# Editing an antibody Fv against a streptococcal DUF6429 protein

How do you grip a surface crowded with carboxylates and amides? Such groups are comfortable in water, so a binder that covers them has to replace their lost hydrogen bonds while making use of the few nonpolar patches between them. That was the problem posed by this site on a DUF6429 family protein from a Streptococcus species. All structures and outcomes here came from a structural model, so they are plausible predictions that no experiment has checked.

Target: MVKRSAEQAQLDLTLALMYLNRFRERLPKSWGDVKAPYQSWKDYDFDVINQLDEDALIYQSSHRAKYITLTEDGIARAKAILSELEIEDFDF

Starting Fv: VH: QVQLQESGGDLVKPGGSLRLSCAASGFTFDNYVINWVRQAPGKGLEWLSSIYTFSDDTNYADSVKGRFTISRDNAKNSLYLQMNSLRAEDTAVYYCARRGFDAETGRITAYWGQGTLVTVSS VL: QSALTQPPSASGSPGQSVTISCTGTSSDVGSRFFVSWYQQHPGKAPKLMIYEVSKRPSGVPDRFSGSKSGNTASLTVSGLQAEDEADYFCSSRAAGGVRVFGGGTKLTVL

The predicted pose of the binder on its target:
Amino acid sequence: MVKRSAEQAQLDLTLALMYLNRFRERLPKSWGDVKAPYQSWKDYDFDVINQLDEDALIYQSSHRAKYITLTEDGIARAKAILSELEIEDFDF
Amino acid sequence: QVQLQESGGDLVKPGGSLRLSCAASGFTFDNYVINWVRQAPGKGLEWLSSIYTFSDDTNYADSVKGRFTISRDNAKNSLYLQMNSLRAEDTAVYYCARRGFDAETGRITAYWGQGTLVTVSS
Amino acid sequence: QSALTQPPSASGSPGQSVTISCTGTSSDVGSRFFVSWYQQHPGKAPKLMIYEVSKRPSGVPDRFSGSKSGNTASLTVSGLQAEDEADYFCSSRAAGGVRVFGGGTKLTVL
Repeated sequence: MVKRSAEQAQLDLTLALMYLNRFRERLPKSWGDVKAPYQSWKDYDFDVINQLDEDALIYQSSHRAKYITLTEDGIARAKAILSELEIEDFDF
Repeated sequence: QVQLQESGGDLVKPGGSLRLSCAASGFTFDNYVINWVRQAPGKGLEWLSSIYTFSDDTNYADSVKGRFTISRDNAKNSLYLQMNSLRAEDTAVYYCARRGFDAETGRITAYWGQGTLVTVSS
Repeated sequence: QSALTQPPSASGSPGQSVTISCTGTSSDVGSRFFVSWYQQHPGKAPKLMIYEVSKRPSGVPDRFSGSKSGNTASLTVSGLQAEDEADYFCSSRAAGGVRVFGGGTKLTVL
């Protein structure tokens, strides 16, 4: 088992929390099967948000945006973290 | 295999316009953030803009905001940088680049194109 | 200019170690996570060597290591090889999310 630093844990746990608290906009049915991306609110440490953005695990369109968008890599990483911690996702 | 290739660099006069292209292959284009980054001769790197398919907003460095526009054509798996009101300080090699997460190693990866040279000179 | 400060050059002999410094402020390099290092050979695109201060991407050998103390980050290249002769750039992210880069260090292998 590889011990992770407090700094790495801060990044990992924040990303996992963003994933657990994800939401997406309802799109008009006239758009067909297009799915909105998953988003999460920017209620976390700015240095952490900016690092996750730098690593392409999330996308923030501007410094002042109220939310971030989870990328495909961010979702995959978050799921891996939850699995490692034996945490189940919400029942949808 | 992930590949990025820039094209469209040229010699232009100050005040002119130019459109750069970045062709992407080897990955699901829509699922990644792609960046434009430039490097003036003998200088360091400067991030310019990022795009993600589902974002309504794009992100620009202050040095190019209002003059440069990033866009994407999903059908052609291509990214574009429209450059207007060009200045001498825009002379640089322009790269498209992305990062990714390697699930097997748990580490970040990085991919860069070869670059395309833009020269702005009288 | 909020550029990061690097020495313009560094050198070492084959098999030895060299350390390249990157000095910023408490709001960029001094923040916990915001240091990357790039290697660039002449005429080539930059290659990411270090991210998040000390982590290596896949395929980067462990003789490249990163660290920081206070507002100064360091890239250490051990076991120097001729192929390590290149320009090395640090980067960080300042307050407001602004991306900042160093001016580069030319590493010569003697």

Numbering is sequential along each chain. Antibody residues are marked heavy or light, and all others belong to the target. Each mutant was built on, and compared with, the best design so far, called the incumbent.

## Light F to T at position 34

In CDR-L1, light F34 lay against target D47, N50 and Q51. The mutant scored far above the starting design and became the incumbent.

Threonine only grazed Q51. Elsewhere, heavy N31 gained hydrogen bonds to the backbone of target L70 and E72, though CDR-H2 lost some contacts. Removing a bulky ring from a polar patch may have let the Fv settle better.

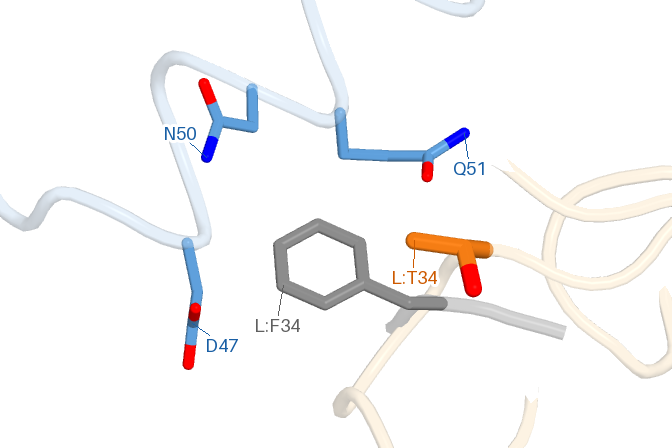
Light F to T at position 34 near target D47, N50 and Q51, with the old side chain gray, the new one orange and target residues blue. Each close-up shows one of several predicted models, with close polar atoms joined by dashes; the discussion ignores those that don't recur across predictions.

## Heavy V to Y at position 33

Heavy V33, in CDR-H1, rested on target Y59. Tyrosine made a poorer predicted binder and was dropped.

It touched both Y59 and A56, but heavy D57 lost its hydrogen bond and packing with Y59. The larger side chain probably disturbed its neighbor's fit.

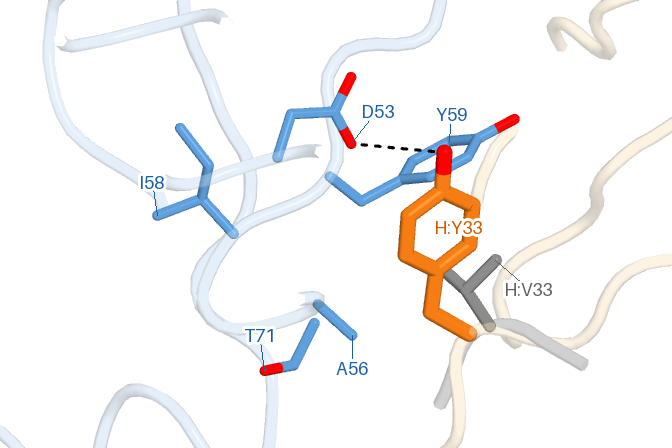
Heavy V to Y at position 33, with target D53, A56, I58, Y59 and T71.

## Heavy Y to N at position 32, light K to H at position 55

Heavy Y32 contacted target E72 and D73, while light K55, in CDR-L2, touched and hydrogen-bonded to Q8. Together the edits scored above the incumbent, and both were kept.

Histidine preserved the Q8 contacts, and asparagine only brushed D73. Heavy T28 now reached E72, and light E52 reached L11. Less bulk beside the acidic pair may have helped, but neither edit could be credited separately.

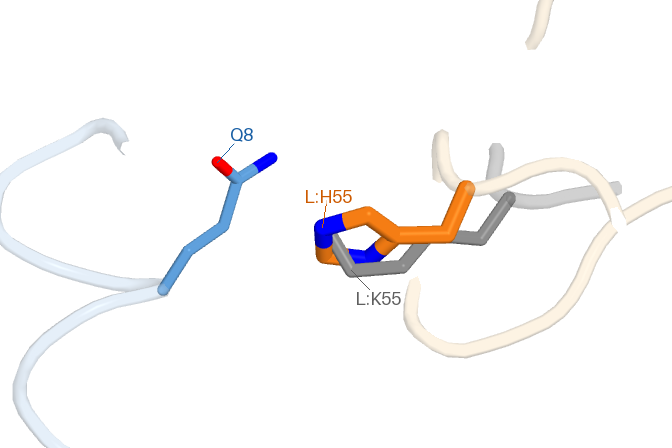
Light K to H at position 55, beside target Q8.

## Heavy Y to V at position 52

The ring of heavy Y52, in CDR-H2, spanned target Y59 and T69. This mutant fell far below the incumbent.

Valine touched only Y59, while heavy F54 picked up T69. A short branched side chain apparently could not replace the broad aromatic face.

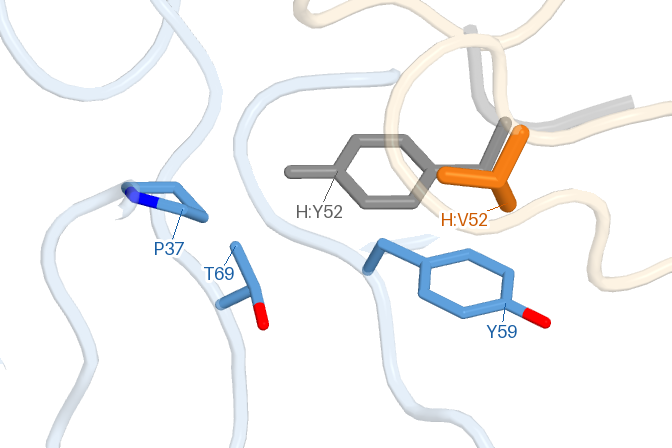
Heavy Y to V at position 52, with target P37, Y59 and T69.

## Light F to N at position 33

Light F33, in CDR-L1, nestled among target E7, L11, D47, V48 and Q51. Asparagine gave a much poorer predicted binder.

The Fv shifted, leaving asparagine in faint contact with Q8 and D55, and light R32 lost its links to Q10, D45 and D47. With nothing else changed to compensate, uncovering the nonpolar L11 and V48 patch probably unsettled the loop.

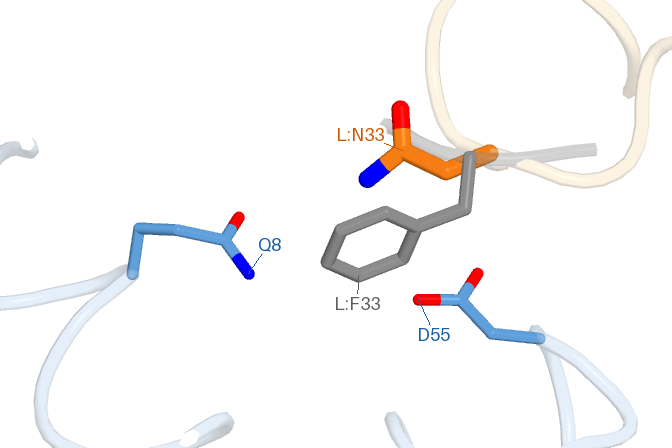
Light F to N at position 33 near target Q8 and D55, with the old binder overlaid on the new pose.

## Light F to V at position 33

The same ring, covering target L11, V48 and their polar neighbors, was replaced with a small hydrophobe. The result scored far below the incumbent.

The pose moved, valine barely reached D55, and heavy R99 lost its salt bridge to D55. Being nonpolar was evidently insufficient, perhaps because valine was too short.

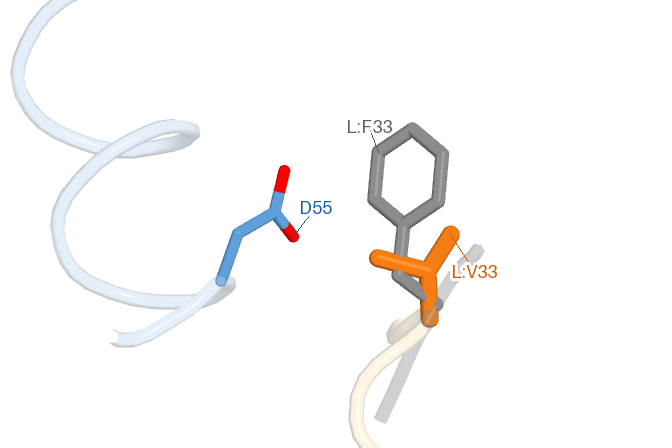
Light F to V at position 33 near target D55, with the old binder overlaid on the new pose.

## Heavy Y to N at position 52, heavy I to V at position 108

Heavy Y52 covered target Y59 and T69, and heavy I108, in CDR-H3, leaned on D55 and L57. The pair was expected to hurt binding badly.

In a shifted pose, asparagine skimmed Y59, valine had no stable contact, and heavy N31 lost L70 and T71. The outcome fit the earlier cost of removing the heavy Y52 ring, though either edit could have contributed.

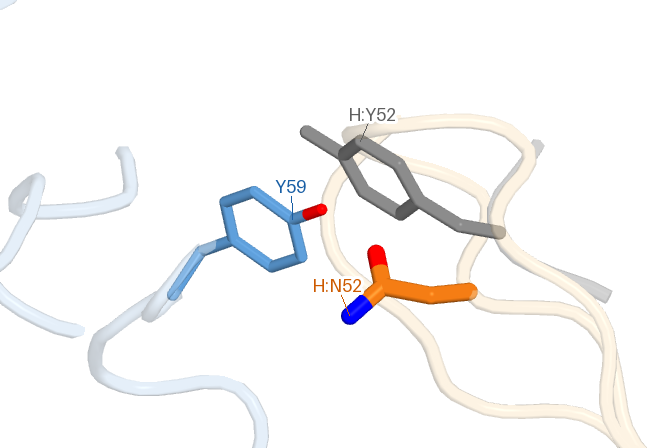
Heavy Y to N at position 52 near target Y59, with the old binder overlaid on the new pose.

## Light Y to F at position 51

Light Y51, a framework residue, made only glancing contact with target D55. Without its hydroxyl, the design scored below the incumbent.

Phenylalanine was just as marginal, and heavy I108 gained contact with R77. These contacts did not explain the drop, although a bare ring offers a nearby carboxylate no polar partner.

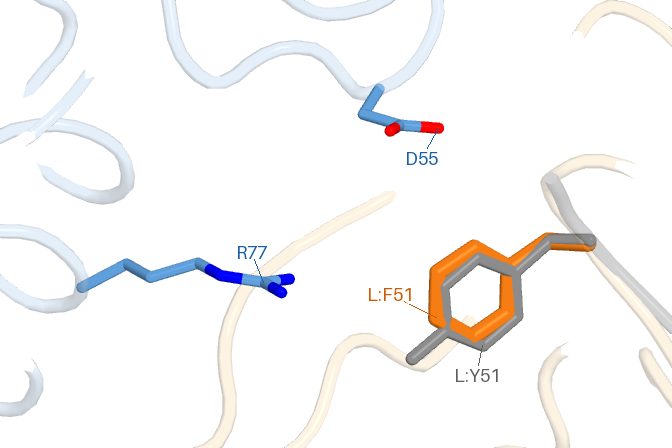
Light Y to F at position 51, with target D55 and R77.

## Light Y to K at position 51

Here the tyrosine skirting target D55 gave way to a flexible cation. The mutant was a better predicted binder and took over as incumbent.

Lysine lay against D55 and formed a salt bridge, the likeliest source of the gain. Light E52 stopped pressing on that like-charged residue and hydrogen-bonded to Q51, while light H55 lost its bond to Q8. Heavy I108 reached R77, but it had also done so with phenylalanine.

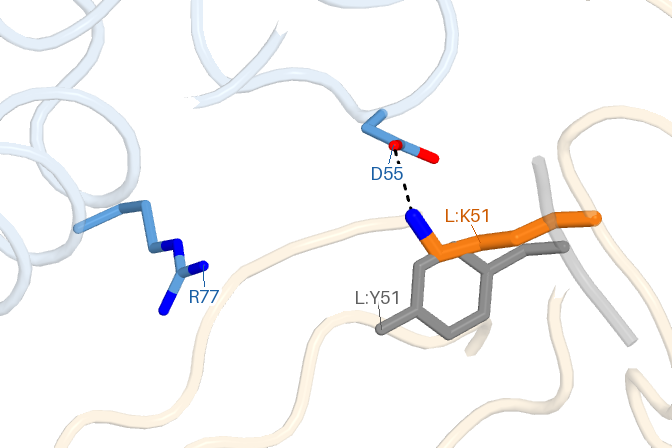
Light Y to K at position 51, with target D55 and R77.

## Heavy N to P at position 31, light R to Q at position 32

Heavy N31, in CDR-H1, touched target T71 and hydrogen-bonded to the L70 backbone and to both backbone and side chain of E72. Light R32 bonded to Q10 and rested on D47. The double mutant scored far below the incumbent.

Glutamine kept both contacts, whereas proline only grazed P37 and E72. Proline cannot donate hydrogen bonds, making it the likelier cause, though the lost positive charge might also have mattered.

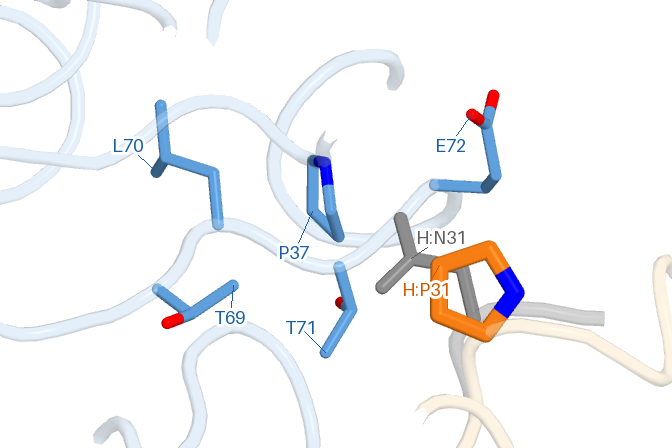
Heavy N to P at position 31, with target P37, T69, L70, T71 and E72.

## Heavy N to R at position 31, light F to Y at position 33

Heavy N31 held target L70 through E72, and light F33 covered the patch around L11 and V48. Changing both produced a far poorer predicted binder.

The Fv moved, arginine landed on Y59, and tyrosine scarcely met E7 and D47. Heavy V33 and heavy Y52 both left Y59. With two contact clusters disrupted at once, the blame could not be divided.

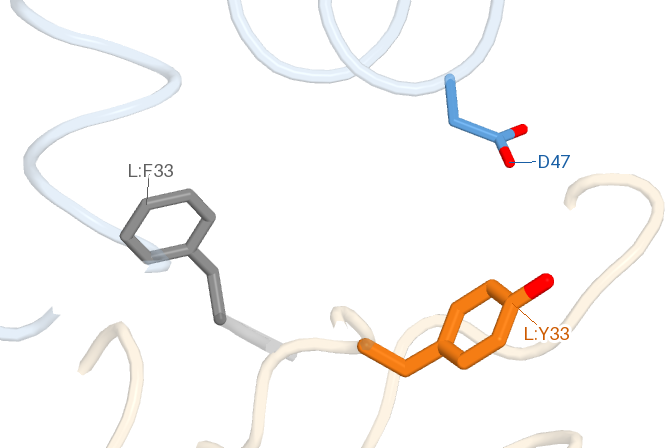
Light F to Y at position 33 near target D47, with the old binder overlaid on the new pose.

## Heavy N to D at position 31

This edit swapped the amide bonded to target L70 and E72 for a similarly shaped carboxylate. It was expected to hurt binding severely.

Aspartate still touched T71 and E72 and bonded to the E72 backbone, but the bonds to L70 and the E72 side chain vanished. Losing a donor while adding negative charge beside a glutamate probably explained the fall.

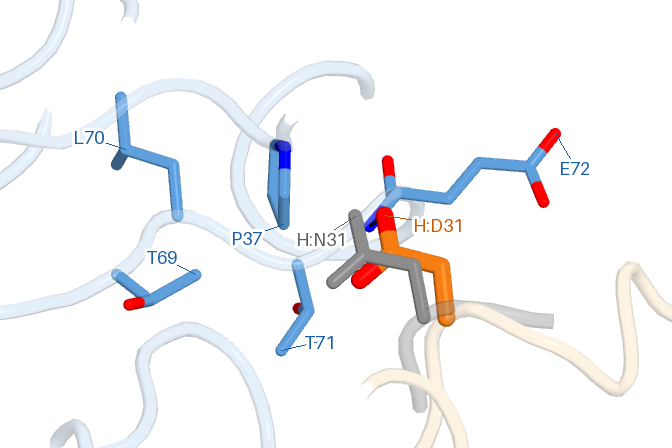
Heavy N to D at position 31, with target P37, T69, L70, T71 and E72.

## Light F to I at position 33

Isoleucine replaced the ring that touched target E7, L11, D47, V48 and Q51. The mutant scored about level with the incumbent, which stayed.

Isoleucine retained only D47 and Q51, and light R32 lost its contacts, but light T34 gained N50, Q51 and E54. Unlike valine, it seemed to support another workable arrangement of the loop.

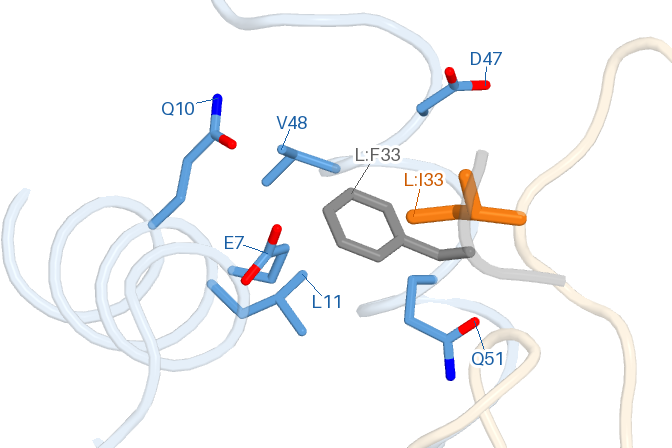
Light F to I at position 33, with target E7, Q10, L11, D47, V48 and Q51.

## Heavy N to F at position 32, light R to H at position 32

Heavy N32 lightly touched target A56, T71, E72 and D73, while light R32 engaged Q10 and D47. This combination scored far below the incumbent.

The model could not place the Fv reliably, so no new contacts could be read and neither edit could be singled out.

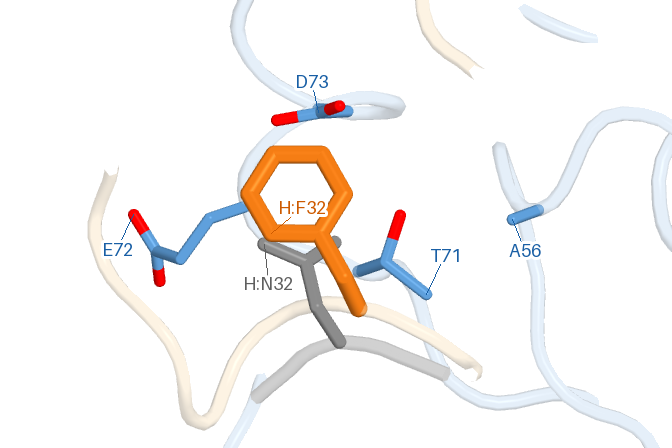
Heavy N to F at position 32 near target A56, T71, E72 and D73, with the mutant overlaid on the earlier design's pose.

## Heavy R to Y at position 98

In CDR-H3, heavy R98 formed a salt bridge with target D73. Tyrosine made a much poorer predicted binder.

It touched and hydrogen-bonded to D73, but light R93 lost its salt bridge to E54 and light K51 its packing on D55. A neutral hydrogen bond was apparently no substitute for the charge pair.

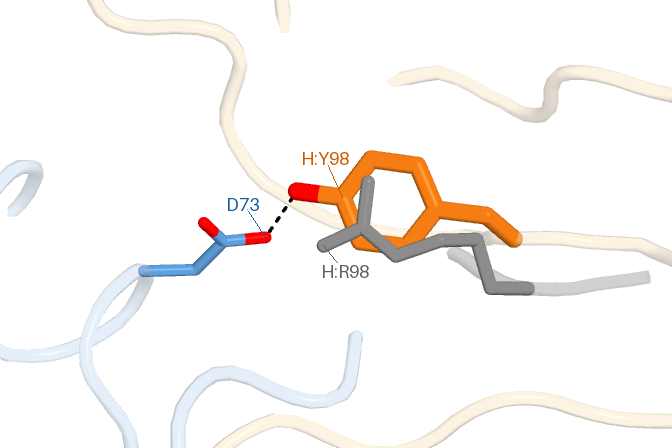
Heavy R to Y at position 98, beside target D73.

## Light R to Y at position 32, light F to N at position 33

Light R32 contacted target Q10 and D47, next to light F33 on the L11 and V48 patch. The pair left predicted binding essentially unchanged and was not kept.

Tyrosine lay on N50, asparagine hydrogen-bonded to D47 and through its backbone to Q51, and light T34 reached N50 and E54. Asparagine alone had scored far lower on an earlier incumbent, so tyrosine may have compensated, although light K51 had also arrived since.

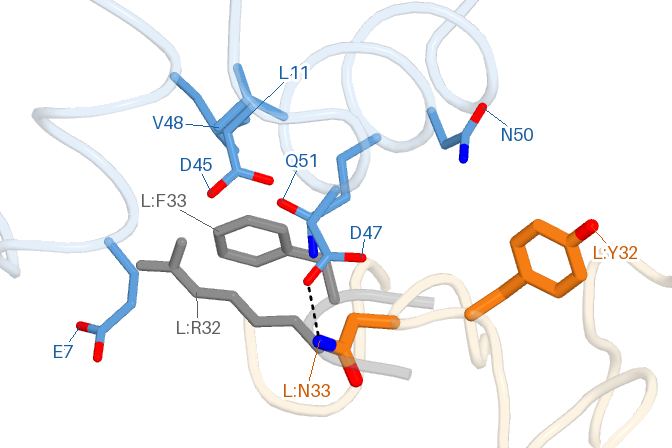
Light R to Y at position 32 and F to N at position 33, with target E7, L11, D45, D47, V48, N50 and Q51.

## The final design and what the target favored

The best design carried heavy Y to N at position 32 and three light edits: F to T at position 34, Y to K at position 51 and K to H at position 55. It scored far above the start, with a confidently modelled interface.

Final Fv: VH: QVQLQESGGDLVKPGGSLRLSCAASGFTFDNNVINWVRQAPGKGLEWLSSIYTFSDDTNYADSVKGRFTISRDNAKNSLYLQMNSLRAEDTAVYYCARRGFDAETGRITAYWGQGTLVTVSS VL: QSALTQPPSASGSPGQSVTISCTGTSSDVGSRFTVSWYQQHPGKAPKLMIKEVSHRPSGVPDRFSGSKSGNTASLTVSGLQAEDEADYFCSSRAAGGVRVFGGGTKLTVL

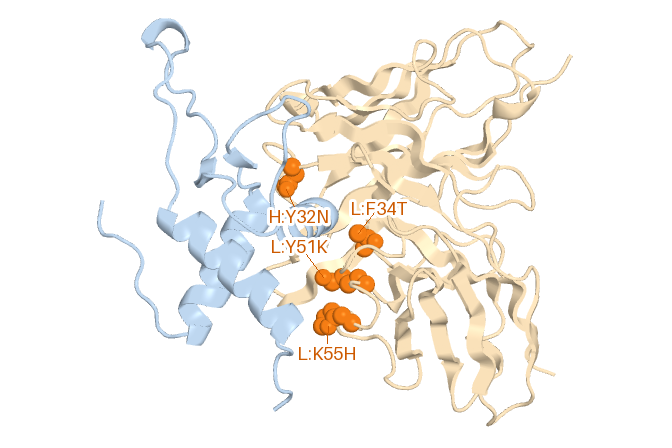
The final complex, with the target pale blue, the binder pale orange and side chains that differ from the start as orange spheres.

The predictions favored positive side chains facing the target's acids: light K51 at D55 and heavy R98 at D73, supported by the untested heavy R99, light R93 and light R99 along D53 to D55. At target L70 to E72 they favored the neutral hydrogen-bond donor heavy N31. Around Y59 they preferred an aromatic heavy Y52 beside a compact heavy V33.

Light F33 suited the L11 and V48 patch, although isoleucine, or asparagine with a neighboring tyrosine, did about as well through other contacts. The changes to avoid, by these predictions, were bulky rings at light 34 or heavy 33, an acid at heavy 31, a neutral replacement for heavy R98, and shrinking heavy Y52 or light F33 without compensating contacts.